The target is the acid stress chaperone HdeB from the Rhizobium/Agrobacterium group.

Target sequence: MHSLTKTFLYGLLIASVVSAMNVTSVLASEEGGNVVFNQMLKCLKLPADAPSAYDFMVVAVIKDGSADFLSINFRTPPSEWEKTAAPLIADAITQCEPYSSISGRTEFAVTRELVEAGSKN

Starting minibinder sequence: MEIPLEEVYLENYVFKAKEELFKKIFDTKEEAKEEGEEKAKEYIEKEKKEVEVFINKLDDGKYELSIYNLN

In silico complex, binder last:
């Protein structure tokens, strides 16, 4: 059995051993999701009577400032309100293009708390 | 890049996509997950694609697997 003893110690160093390329990739993805979320809030129009809690997981792939791929995902069955709101979130992302400072796959949540926090600014 | 097939994805909505690589309906969620993992691995490893995989429960109780190209 070949020894790969270096491999198991690597688990604790994922965040710190990340090469400049890996660190850049992680930061870009996190920054990208924040950029899309904060910018799309300016175009977001949610339906009335929002429930006390909602949670959308958005995947957007940005190429040349535009969302080339766009999906909204649910880990729990979406409410009727969430089903109505999902296309409005997608519209907001498209209406608030371009996202010129980022590219690639982004993933971010849209929750009541995040929307309320972002709307105060 | 290995696609995490979250066993808890119950529903998704795709609003924009360049290319749908695969779509198939299964009688059970387990069949859809197994096929989804195998197909996604093939696209990633053999075709060097980046993919997104979804499993939706349909009104008739069946499960729709779909896979999209993100490249």
């Amino acid at each position: 059995m070949h020894s790969l003893t270096k491999t198991f110690l690597y688990g604790l160093l994922i965040a710190s051993v990340v090469s400049a390329m890996n660190v850049t990739s992680v930061l870009a993805s996190e920054e990208g999701g924040n950029v899309v979320f904060n910018q799309m809030l300016k175009c977001l129009k949610l339906p009335a009577d929002a429930p006390s809690a909602y949670d959308f997981m958005v995947v957007a792939v940005i190429k040349d400032g535009s969302a080339d791929f766009l999906s909204i995902n649910f880990r729990t069955p979406p409410s009727e309100w969430e089903k109505t709101a999902a296309p409005l979130i997608a519209d907001a992302i498209t209406q608030c293009e371009p996202y010129s400072s980022i590219s690639g796959r982004t993933e971010f949540a849209v929750t009541r708390e995040l929307v309320e926090a972002g709307s105060k600014n | 890049m290995e696609i995490p097939l979250e066993e808890v994805y119950l529903e998704n909505y795709v609003f924009k996509a360049k290319e749908e690589l695969f779509k198939k309906i299964f009688d059970t969620k387990e069949e859809a997950k197994e096929e989804g993992e195998e197909k996604a691995k093939e696209y990633i490893e053999k075709e060097k694609k980046e993919v997104e995989v979804f499993i939706n429960k349909l009104d008739d109780g069946k499960y729709e697997l779909s896979i999209y190209n993100l490249n």

All structures and binding effects described here are computed, and would need experiments to confirm them.

## Variant 1

Would a variant with E11Q, Y13H and E52G outcompete the starting design for the target?

Prediction: No, plausibly it would lose.

On the binder's first strand, Gln11 and His13 keep the backbone hydrogen bonds to target Phe74 and Ile72. On its third strand, glycine gives up Glu52's salt bridge to target Arg105 and its contact with Phe69. That is a likely cost, though the three substitutions cannot be separated.

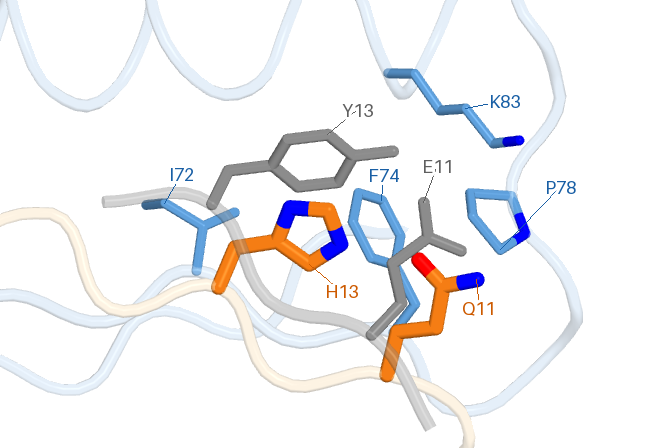
Y13H and E11Q near target Ile72, Phe74 and Pro78, with old side chains gray, new ones orange and target residues blue. Each close-up shows one of several predicted models, with close polar atoms joined by dashes; a bond that most other predictions lack is treated as absent in the text.

## Variant 2

Is the N12E variant a stronger binder than the starting design?

Prediction: No, weaker.

Binder Asn12, on the first strand, only grazes target Ile72 and Asn73. With glutamate there, the binder cannot be placed reliably, so contacts cannot explain the loss.

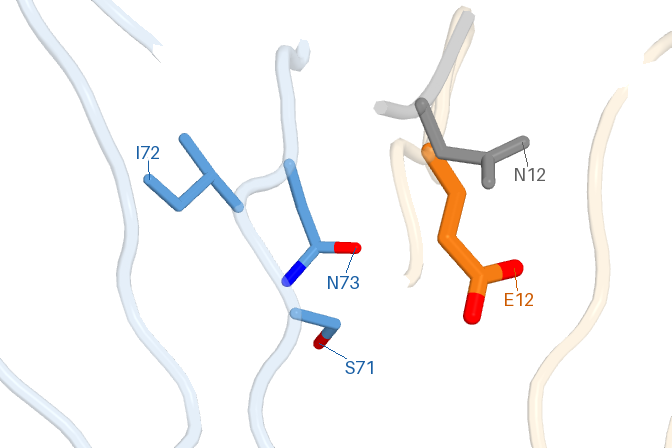
N12E beside target Ser71, Ile72 and Asn73.

## Variant 3

Where does the combination of Y9L, L10S and Y13I belong: stronger binder, weaker binder or no change?

Prediction: A much stronger binder, and now the best design so far.

All three first-strand side chains shrink. Leu9 keeps Tyr9's contact with target Asn73, and Ser10 stays against Thr76 and Pro77, but both let go of Arg75. Ile13 loses the tyrosine's contact with target Phe74.

The strand's backbone hydrogen bonds survive, and binder Leu70 gains a backbone hydrogen bond to target Lys63 as the pose adjusts. Smaller side chains may let the strand settle better, though no single substitution can take the credit.

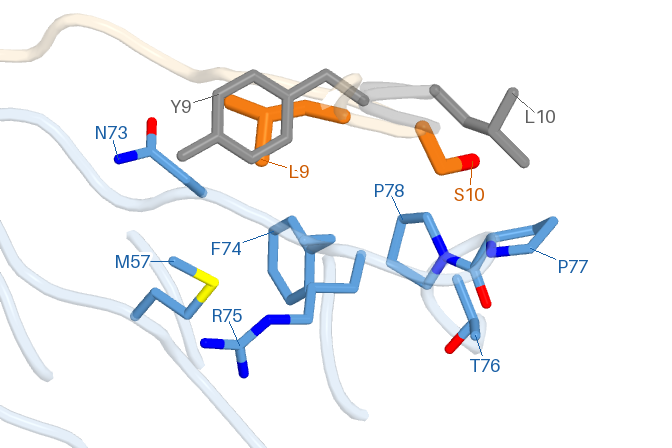
L10S and Y9L along target residues Asn73 to Pro78.

## Variant 4

How do P4F, N12T, L65V and N71D affect the thermodynamic favorability of binding?

Prediction: It goes up, and all four are carried forward.

Where binder Asn12 simply rested against target Asn73, Thr12 also forms a hydrogen bond. Threonine's branched side chain suits strands, too. At the binder's tail, Asp71 turns a glancing contact with target Lys63 into a backbone hydrogen bond. These gains may outweigh the lost salt bridge between binder Lys18 and target Asp68. Binder positions 4 and 65 make no lasting contact before or after.

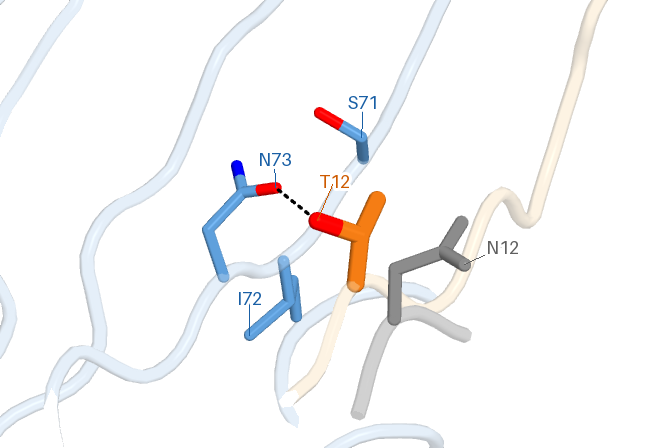
N12T next to target Ser71, Ile72 and Asn73.

## Variant 5

Do F15L, A17L and I44R damage binding?

Prediction: They do; binding suffers badly.

Binder Phe15, on the first strand, covers a hydrophobic patch of target Leu70, Ile72, Ala86, Pro87 and Ala90. The smaller leucine no longer packs against Leu70 or Ala86. In the binder's next loop, Leu17 loses alanine's contact with target Phe69, while helix position 44 stays out of the interface. Poorer coverage of the patch is a plausible cause.

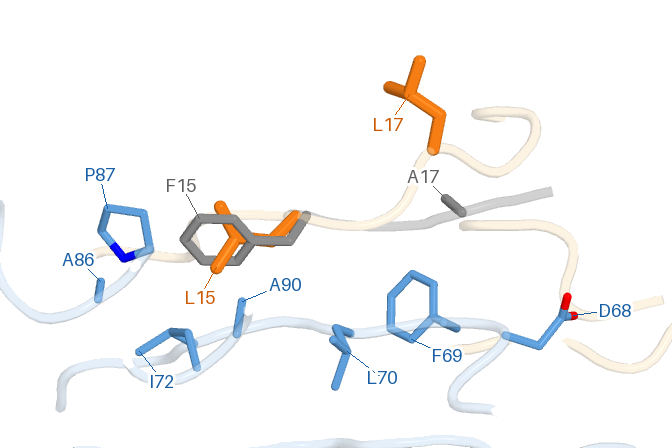
F15L and A17L with target Phe69, Leu70, Ile72, Ala86, Pro87 and Ala90.

## Variant 6

Would a variant with T12S, E50I and Y68I outcompete the best design so far?

Prediction: No, plausibly it would lose by a wide margin.

Binder Ser12 still hydrogen bonds to target Asn73 but, lacking threonine's methyl group, stops packing against it. Ile68, on the binder's fourth strand, meets target Phe69 as the tyrosine did, and loop position 50 stays uninvolved. Binder Ile13, Phe54 and Leu70 also shed contacts, suggesting a broader loosening that cannot be pinned on one substitution.

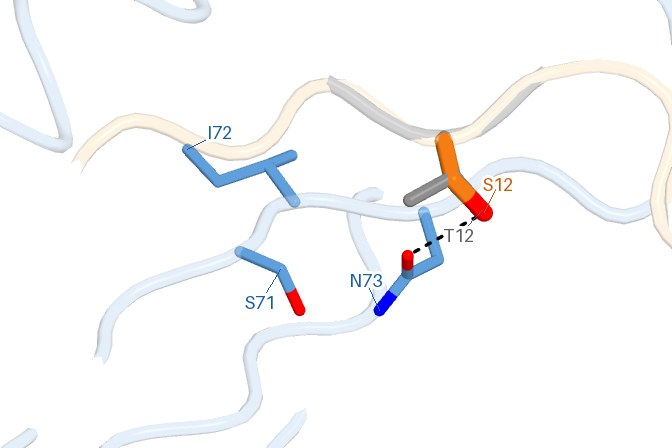
T12S beside target Ser71, Ile72 and Asn73.

## Variant 7

Do E7F, K41N, E52K and Y68Q make a stronger binder than the best design so far?

Prediction: No, a weaker one.

Binder Glu7, in the loop before the first strand, and Glu52 form salt bridges to target Arg75 and Arg105, respectively, and both are lost. Lys52 pairs with target Glu107 instead, but sits near the positive Arg105, which may repel it. Binder Gln68 still touches target Phe69, and helix position 41 makes no lasting contact.

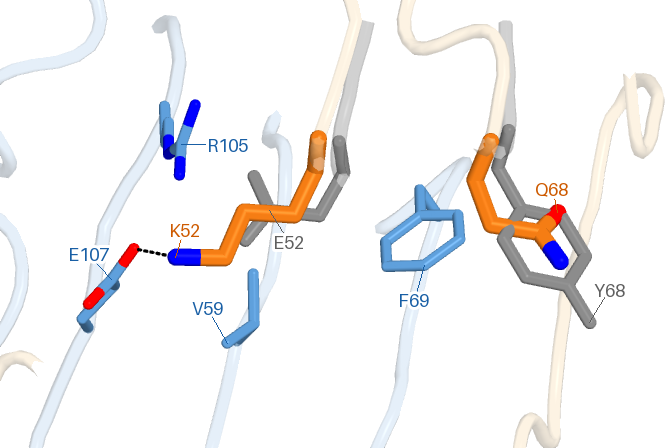
E52K and Y68Q near target Phe69, Arg105 and Glu107.

## Variant 8

Does E52Q alone count as a stronger binder, a weaker binder or no change?

Prediction: No real change, so Glu52 stays.

The salt bridge to target Arg105 becomes a hydrogen bond. A neutral polar partner appears to serve that arginine about as well as a charged one.

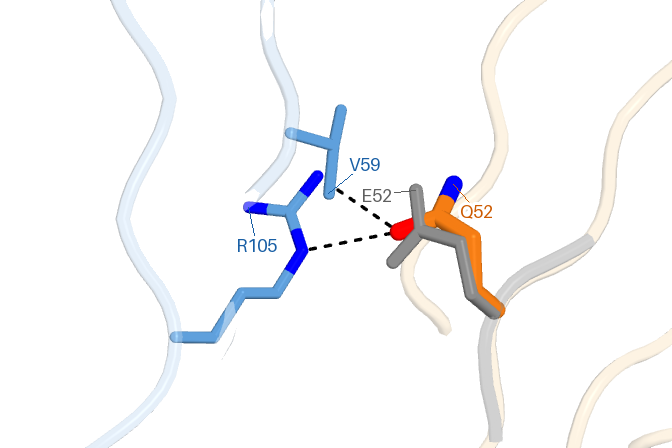
E52Q with target Val59 and Arg105.

## Variant 9

What does F15Y do to the favorability of binding?

Prediction: It is essentially unaffected, and Phe15 is retained.

Tyrosine reaches the same hydrophobic target residues as phenylalanine and keeps the backbone hydrogen bond to target Leu70. The patch seems to accept either aromatic ring.

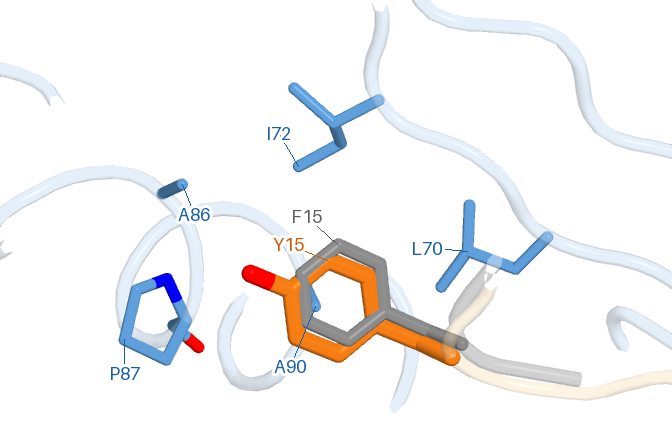
F15Y against target Leu70, Ile72, Ala86, Pro87 and Ala90.

## Variant 10

Does E11N harm binding?

Prediction: It doesn't; binding is stable, and Glu11 stays.

Binder Asn11 preserves the backbone hydrogen bond to target Phe74 and the packing against Phe74 and Pro78. None of this requires a negative charge, which may explain the tolerance.

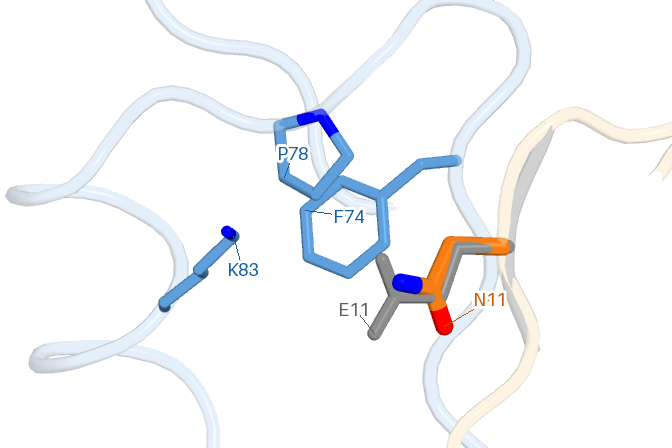
E11N near target Phe74, Pro78 and Lys83.

## Variant 11

Would a variant with E2K, E50S and K57H outcompete the best design so far?

Prediction: Plausibly not; they look evenly matched.

Binder positions 2 and 50 lie in loops and 57 on the third strand. None holds a contact with the target in either form, and the substitutions are not kept.

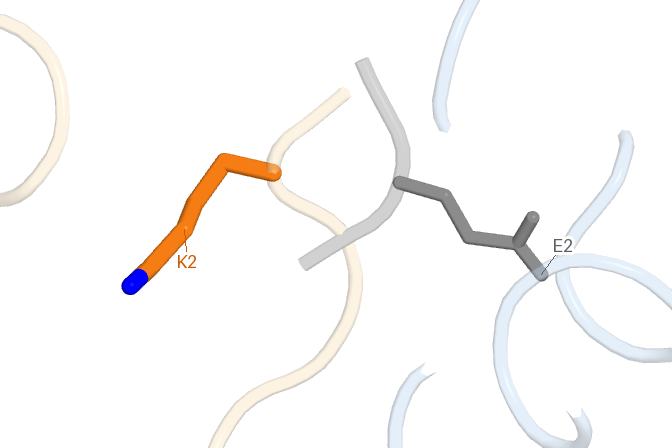
E2K, with the old binder overlaid on the new pose and no target residue near enough to draw.

## Variant 12

Is the E7V variant a stronger binder than the best design so far?

Prediction: No, equivalent, so Glu7 remains.

Valine gives up both the packing and the salt bridge with target Arg75. Either that bridge contributes little, or a regained one between binder Lys18 and target Asp68 compensates.

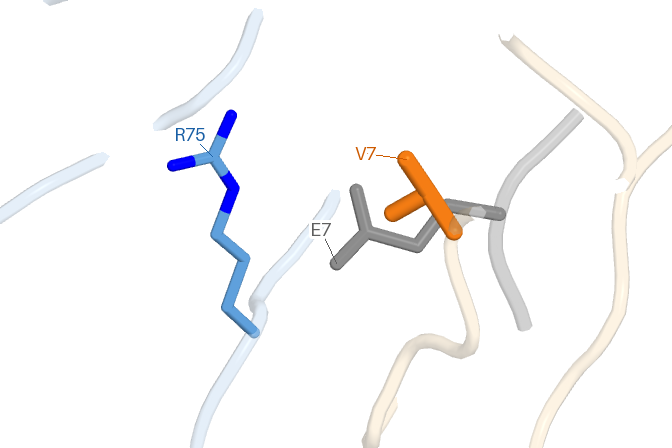
E7V beside target Arg75.

## Variant 13

Which bin fits I3D, E7W, S10T and F15R together: stronger binder, weaker binder or no change?

Prediction: Weaker binder.

Binder Arg15 keeps its backbone hydrogen bond but loses the ring's packing against target Leu70, Ile72 and Ala86. A charged group probably suits this greasy surface poorly. Binder Trp7 touches target Arg75 without the salt bridge, and position 3 stays clear of the target. Binder Thr10 adds hydrogen bonds to the backbone of target Phe74 and Thr76, yet the combination still falls short.

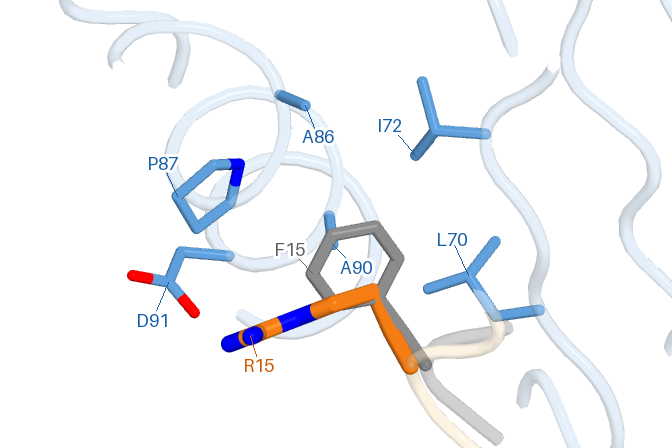
F15R among target Leu70, Ile72, Ala86, Pro87, Ala90 and Asp91.

## Variant 14

How does the favorability of binding respond to E11Y, I13Y, F15Y and E52D?

Prediction: It goes down sharply.

Binder Tyr11 spreads across target residues Phe74 to Pro78, and Tyr13 newly reaches Pro78. Meanwhile, binder Ser10 slips off target Thr76 and Pro77, and Tyr15 stops packing against target Leu70. Binder Asp52 keeps the bridge to target Arg105. Since F15Y alone is tolerated, crowding from the neighboring tyrosines is a reasonable suspect.

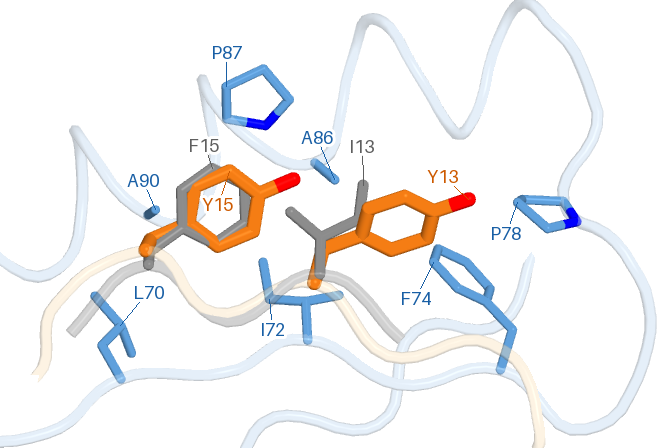
F15Y and I13Y with target Leu70, Ile72, Phe74, Pro78 and Pro87.

## Variant 15

Do Y43F, E50S, E64L and S66L damage binding?

Prediction: They don't; binding holds steady.

These positions in the binder's helix, a loop and the fourth strand have no persistent target contact before or after. The best design so far is unchanged.

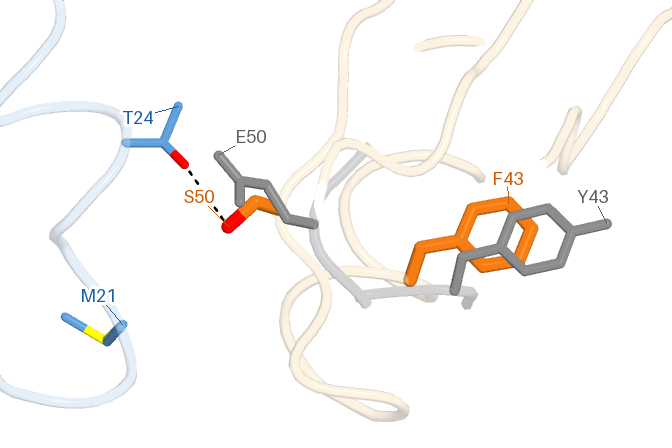
E50S and Y43F with target Met21 and Thr24.

## Variant 16

Would the E45I variant outcompete the best design so far?

Prediction: Plausibly not; the two look level.

Neither glutamate nor isoleucine at this binder helix position engages the target consistently, so the extra hydrophobic surface presumably goes unused. Glu45 stays.

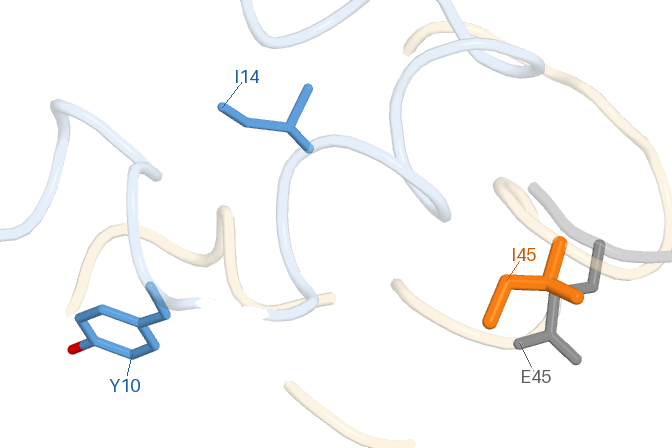
E45I with target Tyr10 and Ile14.

## Variant 17

Is the V8G variant a stronger binder than the best design so far?

Prediction: Yes, stronger, and V8G is carried forward.

Binder Val8, just before the first strand, has no lasting contact, and glycine only brushes target Arg75. The surrounding loop gains more: binder Phe4 now rests on target Arg105, and binder Glu6 on target Met57. Binder Glu7 trades its packing and salt bridge with Arg75 for a backbone hydrogen bond. Glycine's flexibility may let the loop lie closer to the target.

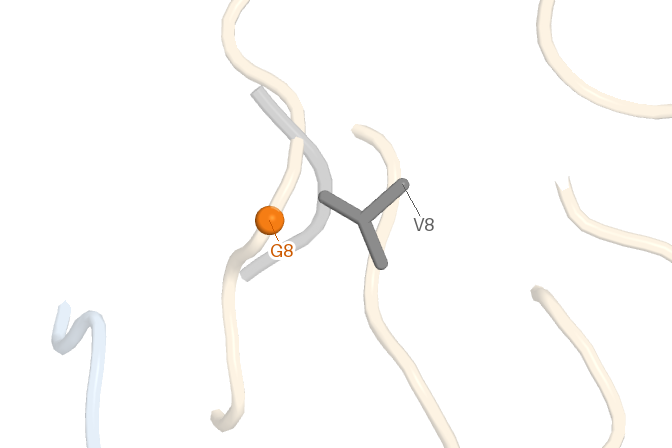
V8G, with no target residue near enough to draw.

## Variant 18

Does E6N give a stronger binder, a weaker binder or no change?

Prediction: No appreciable change, so Glu6 stays.

In the binder's opening loop, Asn6 still touches target Met57. It loses glutamate's salt bridge to target Arg105, but also the nearby like-charge pairing with Glu107, and these effects may cancel.

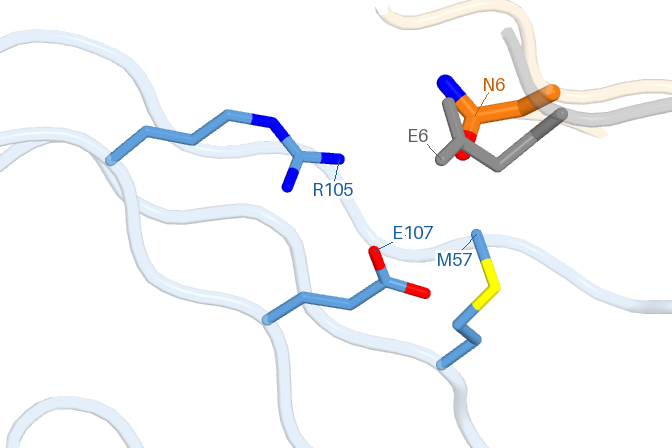
E6N near target Met57, Arg105 and Glu107.

## What this target wants

The best design overall is variant 17, predicted to bind far better than the start. It carries Y9L, L10S and Y13I from variant 3, then P4F, N12T, L65V and N71D from variant 4, and finally V8G.

Final sequence: MEIFLEEGLSETIVFKAKEELFKKIFDTKEEAKEEGEEKAKEYIEKEKKEVEVFINKLDDGKYEVSIYNLD

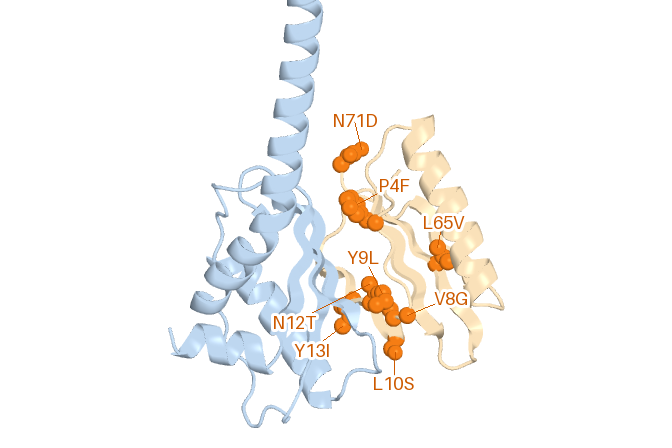
The final complex, with the target pale blue, the binder pale orange and side chains that differ from the start as orange spheres.

The predictions favor a binder strand, spanning positions 9 to 16, that pairs backbone to backbone with target Leu70, Ile72 and Phe74. Binder position 15 does best with phenylalanine or tyrosine, covering the hydrophobic patch between that target strand and the helix bearing Ala86, Pro87 and Ala90. Modest side chains are favored at binder positions 9, 10 and 13, with threonine at 12 facing target Asn73, although these were only introduced in groups. Binder position 11 accepts glutamate or asparagine.

Around the strand, binder Lys16, Ala17, Phe54, Tyr68 and Leu70 gather on target Phe69. Glutamate or glutamine at binder position 52 suits target Arg105, and glycine at 8 appears to bring the opening loop into play.

The predictions argue against glutamate at binder position 12. Less directly, because the evidence comes from combinations, they also disfavor serine at 12, leucine or arginine at 15, glycine or lysine at 52, replacing the ring at 68, and a row of tyrosines at 11, 13 and 15.